Q: The target is a phage protein.

Target sequence: MTIAIQEKEYKVRQIHGGDLFSVVRILKKSKFKVDINLLKDLMMGVRNKEGATQADVLAAQETFGYDIIMKFIFGLEEAEQEFFEFVAGLLVHEDENGKKTSPDWETIRTLNLEELVKLFTAIKDSEVGLVKLFSNAVNLMK

Starting minibinder sequence: NEEEEEEEIKEALLNVLEKSLELMEMMNKKEKISLEEFFEYLESLSKLLERLEKKDDERAEIYKAIVILVIGAMAFDVYEYNKQ

A: Every structure and binding outcome here is predicted from a modelled interface, not measured.

Q: What does L17V/L49F/A65Y do? Binder L17 rests on target F134 and S135, L49 on target V34 and I36, and A65 on target V24.

A: The modelled interaction gets weaker, so the starting design remains the parent sequence. No reliable binding arrangement emerges to show new contacts. Tyrosine may be too large for alanine's space, but any of the mutations could be responsible.

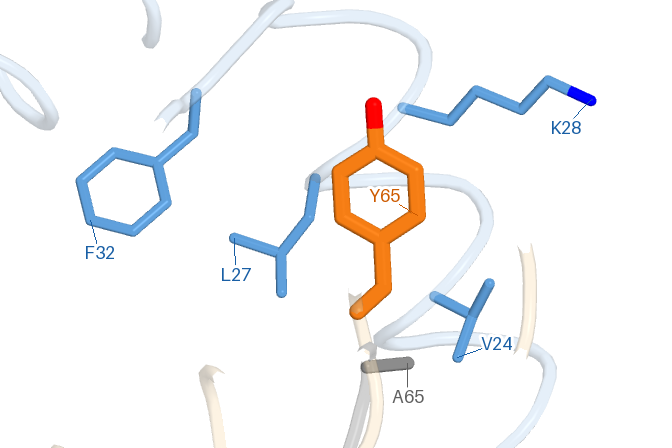
Binder A65Y is shown near target V24, L27, K28 and F32, with the old side chain gray, the new one orange and target residues blue. The close-ups each come from a single predicted structure, whose polar contacts are dashed; the text goes by what most predictions agree on, which may be fewer bonds.

Q: What about M24F/F38W? Binder M24 touches target V131, and F38 lies against target V57, A60 and Q61.

A: The pair is predicted to be harmless, with no gain, so the parent sequence stays. F24 touches target E127 and V131, while W38 meets target M43 and hydrogen-bonds to Q61. Binder E43 loses target M43, so the larger rings seem to trade contacts evenly.

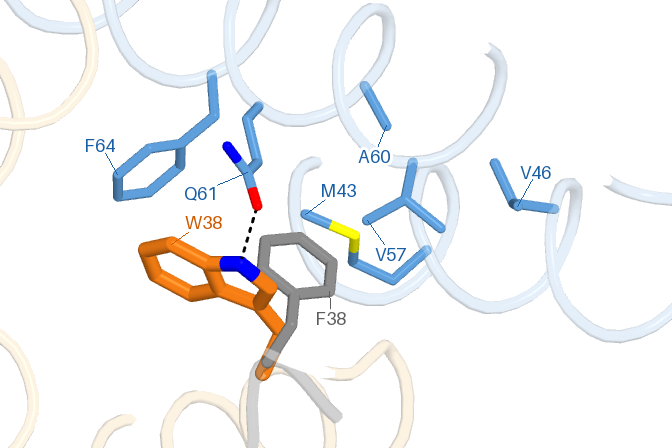
Binder F38W is shown with target M43, V57, A60 and Q61.

Q: F38Y/E43K/D77Q changes that same phenylalanine, along with binder E43 and D77, which form salt bridges to target R47 and K124 respectively. How does it fare?

A: Predicted binding is about level, and the candidate is set aside. Y38 keeps target V57 and Q61, but both salt bridges disappear. They may contribute little, or removing D77's repulsion with target E127 may compensate.

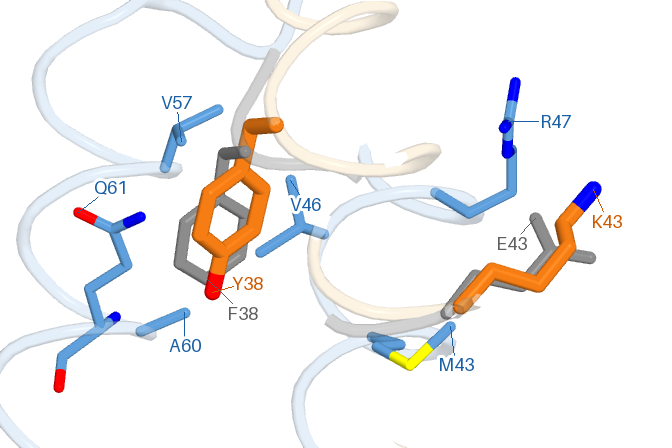
Binder F38Y/E43K appears beside target M43, R47, V57 and Q61.

Q: And K10R/I33V? Binder K10 touches target V138 and hydrogen-bonds to the backbone of N139 and M141. In a binder loop, I33's backbone bonds to target Q54.

A: The modelled interaction hardly changes, and neither mutation is kept. R10 retains target V138 and bonds to N139, but nears the positive K142; binder V33 has no steady contact. The lost hydrogen bonds appear dispensable.

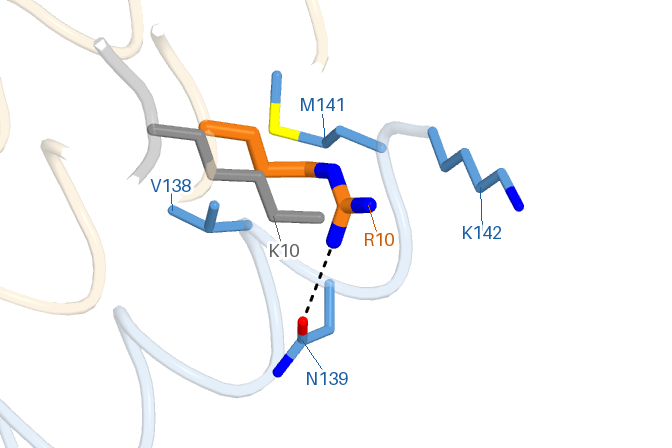
Binder K10R is drawn with target V138, N139, M141 and K142.

Q: What happens with F38N/S46W? In the binder's second helix, F38 covers target V57, A60 and Q61, while S46 only grazes target I36, L39, K40 and M43.

A: Together they are predicted to be harmless, and the parent sequence stands. The binder shifts, with N38 hydrogen-bonding to target Q54 and W46 lying on target I36, L39 and K40. New packing at 46 may offset the ring lost at 38.

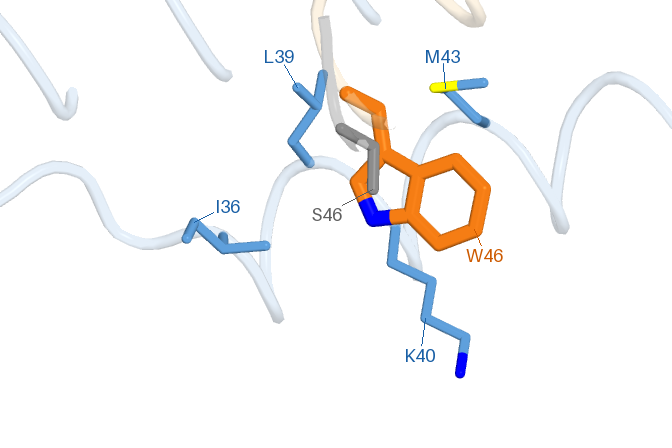
Binder S46W is shown beside target I36, L39, K40 and M43.

Q: L42F/S46I replaces that lightly engaged serine and binder L42, which touches target M43. What is the result?

A: The modelled interaction gets stronger, and this candidate becomes the parent sequence. F42 spans target L39, M43 and Q61, and I46 rests on target L39 and K40. Larger nonpolar side chains probably fill the gap against this greasy helix better, though their separate contributions are unknown.

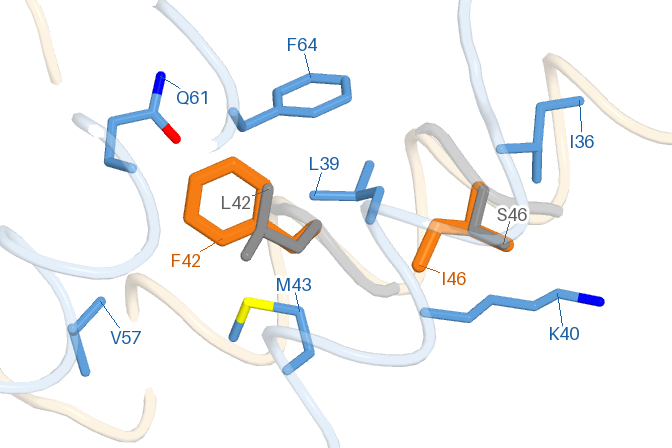
Binder L42F/S46I appears with target L39, K40, M43 and Q61.

Q: In the binder's third helix, I62 now touches target F21 and M141, and A65 touches target V23. What does I62M/A65M do?

A: It is predicted to be harmful and is dropped. M62 keeps only target M141, and M65 reaches target L27, which binder I68 loses. A long side chain at 65 may disturb its neighbours' packing.

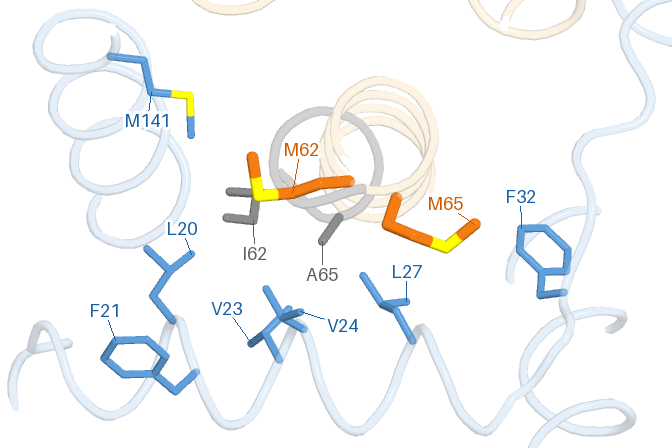
Binder I62M/A65M is drawn with target F21, V23, L27 and M141.

Q: What about I62F alone, at that same contact with target F21 and M141?

A: The prediction is essentially unchanged, so isoleucine stays. F62 keeps both partners and adds target L20. The site apparently has room for a ring without rewarding it.

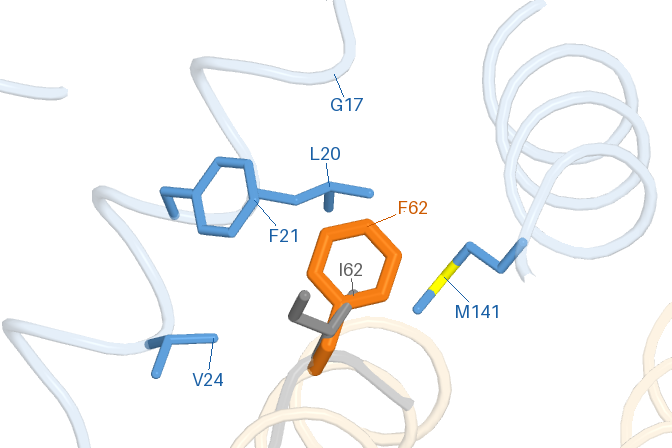
Binder I62F is shown near target L20, F21 and M141.

Q: Binder Y63 lies against target V138 and M141. How does Y63L compare?

A: It weakens the modelled interaction, so tyrosine stays. L63 touches only target M141, while binder K10 and L14 both lose target N139. The ring may help seat the binder's first helix as well as making its own contacts.

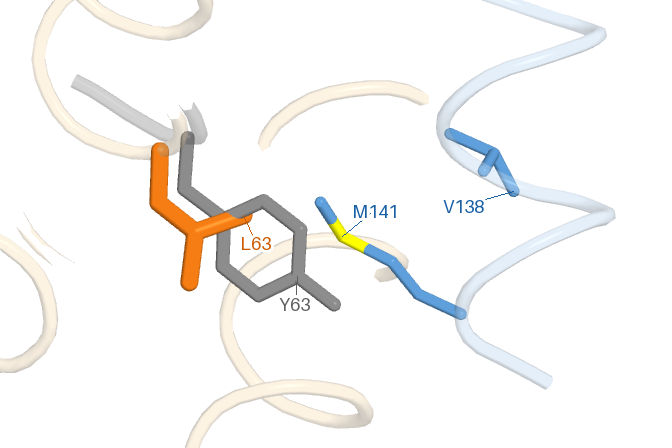
Binder Y63L appears beside target V138 and M141.

Q: And R59K/V78A? Binder R59 touches target M141 and bonds to the backbone of K142, while binder V78 meets target Q61.

A: This candidate is predicted to be harmless but is not carried forward. K59 merely brushes target M141; A78 keeps target Q61, now joined by binder M74. Arginine's hold on the target's chain end seems to matter little.

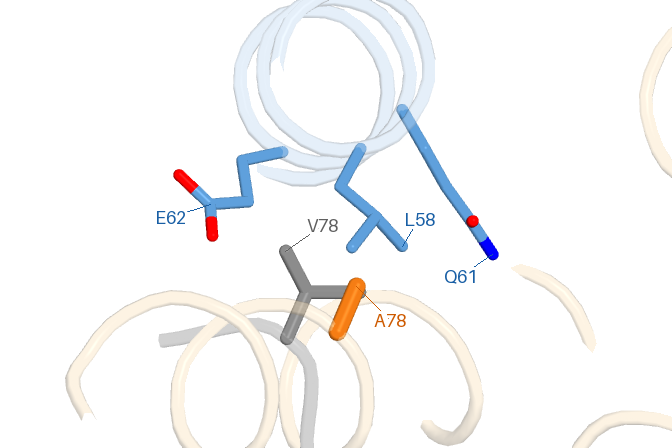
Binder V78A is drawn with target L58, Q61 and E62.

Q: What comes of L14I/E43Q/L49V? Binder L14 sits on target S135, V138 and N139, E43 pairs with target R47, and L49 touches target I36.

A: The modelled interaction gets much weaker, and the parent sequence stays. The binder cannot be placed reliably. Isoleucine and valine branch near the backbone and favor helices less than leucine, which could spoil the fit. Losing the salt bridge seems a less likely cause, since the candidate containing E43K tolerates that.

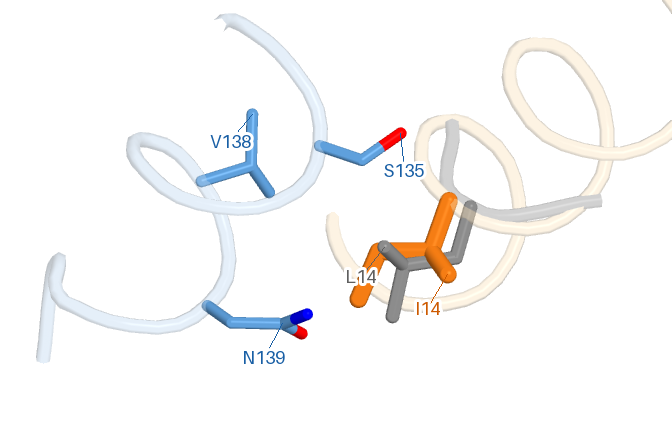
Binder L14I is shown with target S135, V138 and N139.

Q: How about R59A/A65K, where binder R59 holds target M141 and K142, and A65 faces target V23?

A: The pair is predicted to be harmful and is discarded. A59 has no lasting contact, while K65 lies on target L27 and F32 and bonds to the backbone of L27 and S30. The binder shifts, perhaps because lysine cannot fit where alanine sits.

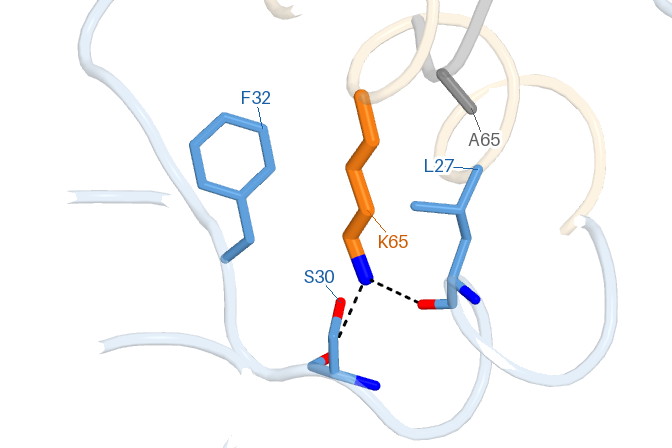
Binder A65K appears near target L27, S30 and F32, with the old binder superimposed on the new pose.

Q: Binder L23, in the first helix, makes no steady contact with the target. What does L23I do?

A: It is predicted to be helpful and enters the parent sequence. I23 also stays off the target. Elsewhere, binder M74 gains target Q61, V78 gains target E62, and N82 loses target L58. The contacts offer no clear explanation, though the binder's helices may settle differently.

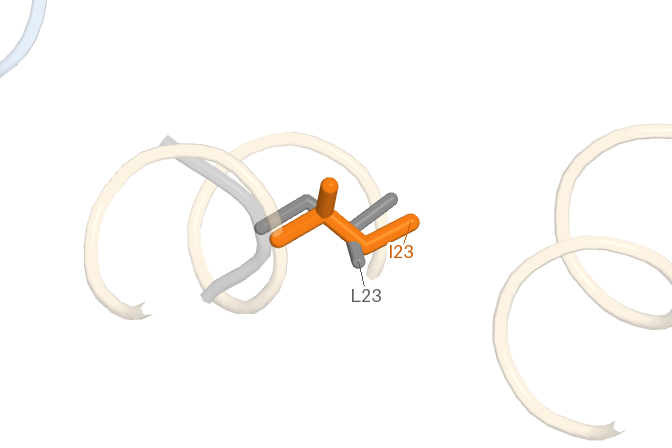
Binder L23I is shown with no target residue near enough to draw.

Q: What about I66L/F76W? Binder I66 touches target L20 and F134, and F76 touches target I69, F120 and K124.

A: The modelled interaction gets stronger, and both mutations are carried forward. L66 keeps target F134, and W76 lies across target V117, F120 and K124. Tryptophan's broader ring may cover that helix better, although leucine's preference for helices could also contribute.

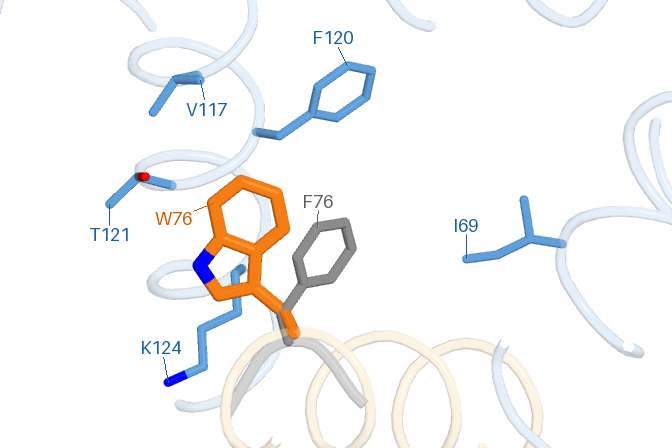
Binder F76W is drawn with target I69, V117, F120 and K124.

Q: Binder L17 now rests on target V131 and F134, and I46 on target L39, K40 and M43. How does L17R/I46F fare?

A: It is predicted to be very harmful and is rejected. R17 hydrogen-bonds to target S135 and N139, and F46 moves to target V34, D35, I36 and F64 as the binder shifts. A charge in a nonpolar patch, a bulky ring or both may push the helices out of place.

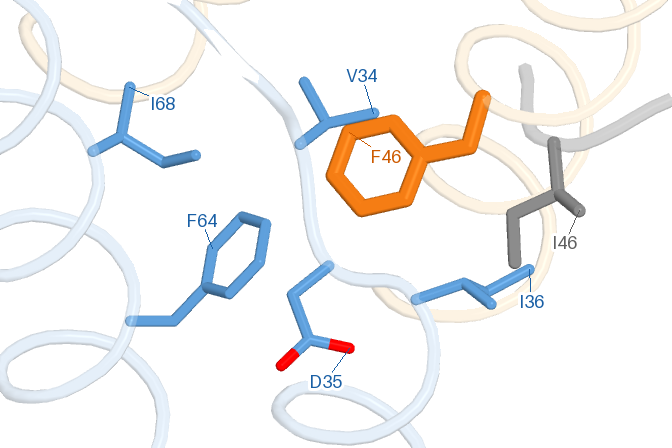
Binder I46F appears with target V34, D35, I36 and F64, with the old binder overlaid on the new pose.

Q: And E53I/V70T? Binder E53 only skims target I36, as V70 does target V131.

A: The modelled interaction becomes far weaker, leaving the parent sequence in place. I53 settles against target I36, and T70 grazes target F134. These contacts do not explain so large a loss; burying threonine's hydroxyl is one possible cost.

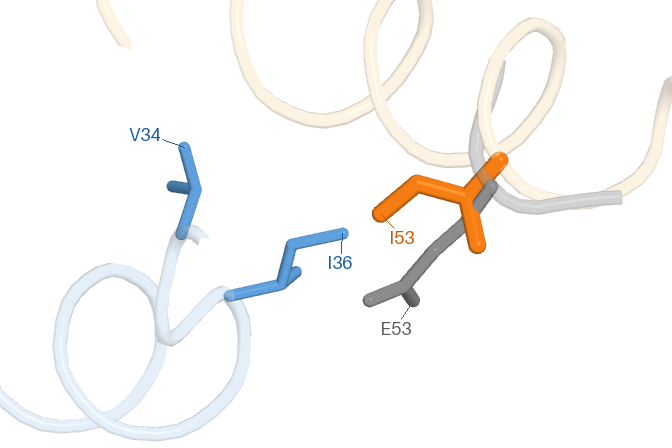
Binder E53I is shown beside target V34 and I36.

Q: What does L14W/F42V do? Binder L14 touches target S135, V138 and N139, and F42 touches target L39, M43 and Q61.

A: Predicted binding falls sharply, so neither mutation is kept. W14 loses target N139 and V42 loses target Q61, while their other partners remain. Valine may leave a hollow, and tryptophan may fit leucine's site poorly.

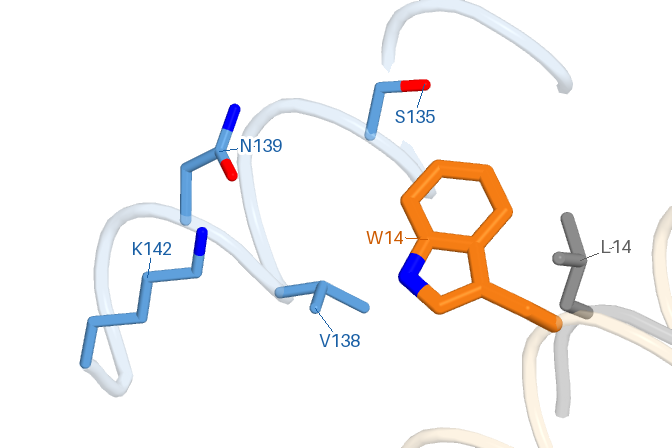
Binder L14W is drawn near target S135, V138 and N139.

Q: How about I46Y/V78L/Y81Q? Binder I46 covers target L39, K40 and M43, V78 meets target L58, Q61 and E62, and Y81 touches target L58 and bonds to Q54.

A: The candidate is predicted to be harmful and is dropped. Y46 keeps the same partners, but L78 loses target L58 and Q81 makes no steady contact. Binder E43 also loses its salt bridge. Uncovering target L58 is a plausible part of the cost.

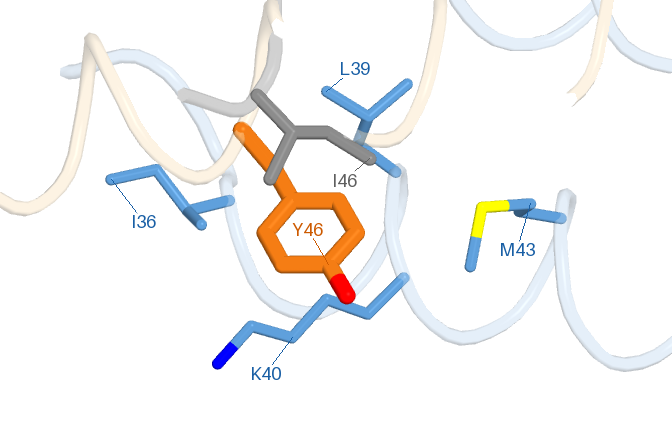
Binder I46Y appears with target I36, L39, K40 and M43.

Q: What happens with K64F/M74V/Y79F? Binder K64 and Y79 have no stable target contacts, and M74 just brushes target Q61.

A: The modelled interaction gets stronger, making this the parent sequence. F64 lies on target L27, F32 and V34, F79 on target E62, G65 and I69, and V74 has no steady partner. The phenylalanines probably extend the nonpolar interface along the binder's third helix, though no mutation can be credited alone.

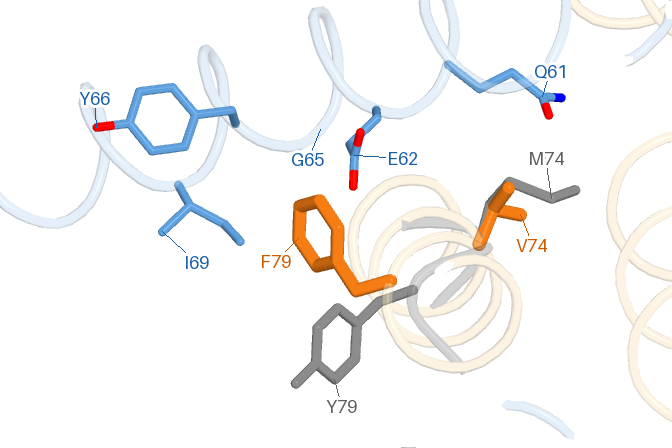
Binder M74V/Y79F is shown with target Q61, E62, G65 and I69.

Q: Which design is best overall?

A: The one carrying L23I/L42F/S46I/K64F/I66L/M74V/F76W/Y79F. Its modelled interaction is far stronger than the starting design's, and its interface is predicted with confidence.

Final sequence: NEEEEEEEIKEALLNVLEKSLEIMEMMNKKEKISLEEFFEYFESLIKLLERLEKKDDERAEIYFALVILVIGAVAWDVFEYNKQ

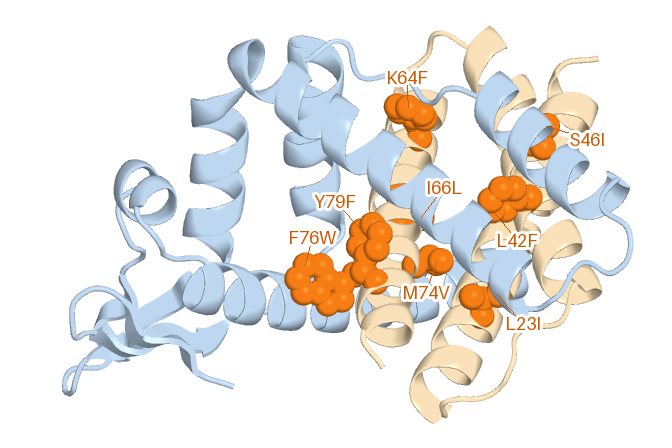
The whole final complex is shown with the target pale blue, the binder pale orange and side chains that differ from the start as orange spheres.

Q: What does this target want from a binder?

A: The predictions favor broad nonpolar packing from all three binder helices, though most evidence comes from combined mutations. In the first, they favor leucines at 14 and 17 against the target stretch from V131 to N139, and isoleucine at 23 away from the interface. In the second, they favor aromatic F42 and aliphatic I46 over target L39 and M43.

In the third, they favor a small A65 against target V23 and V24, within a run of aromatics: Y63 by target F134, F64 by target F32, W76 by target F120, F79 by target I69 and Y81 by target L58. Binder position 38 and the salt bridges from E43 and D77 look more forgiving.

The predictions argue against leucine at binder position 63 and, less certainly, against enlarging 65, shrinking 42, removing the ring at 81, or putting charged or polar side chains at 17 and 70.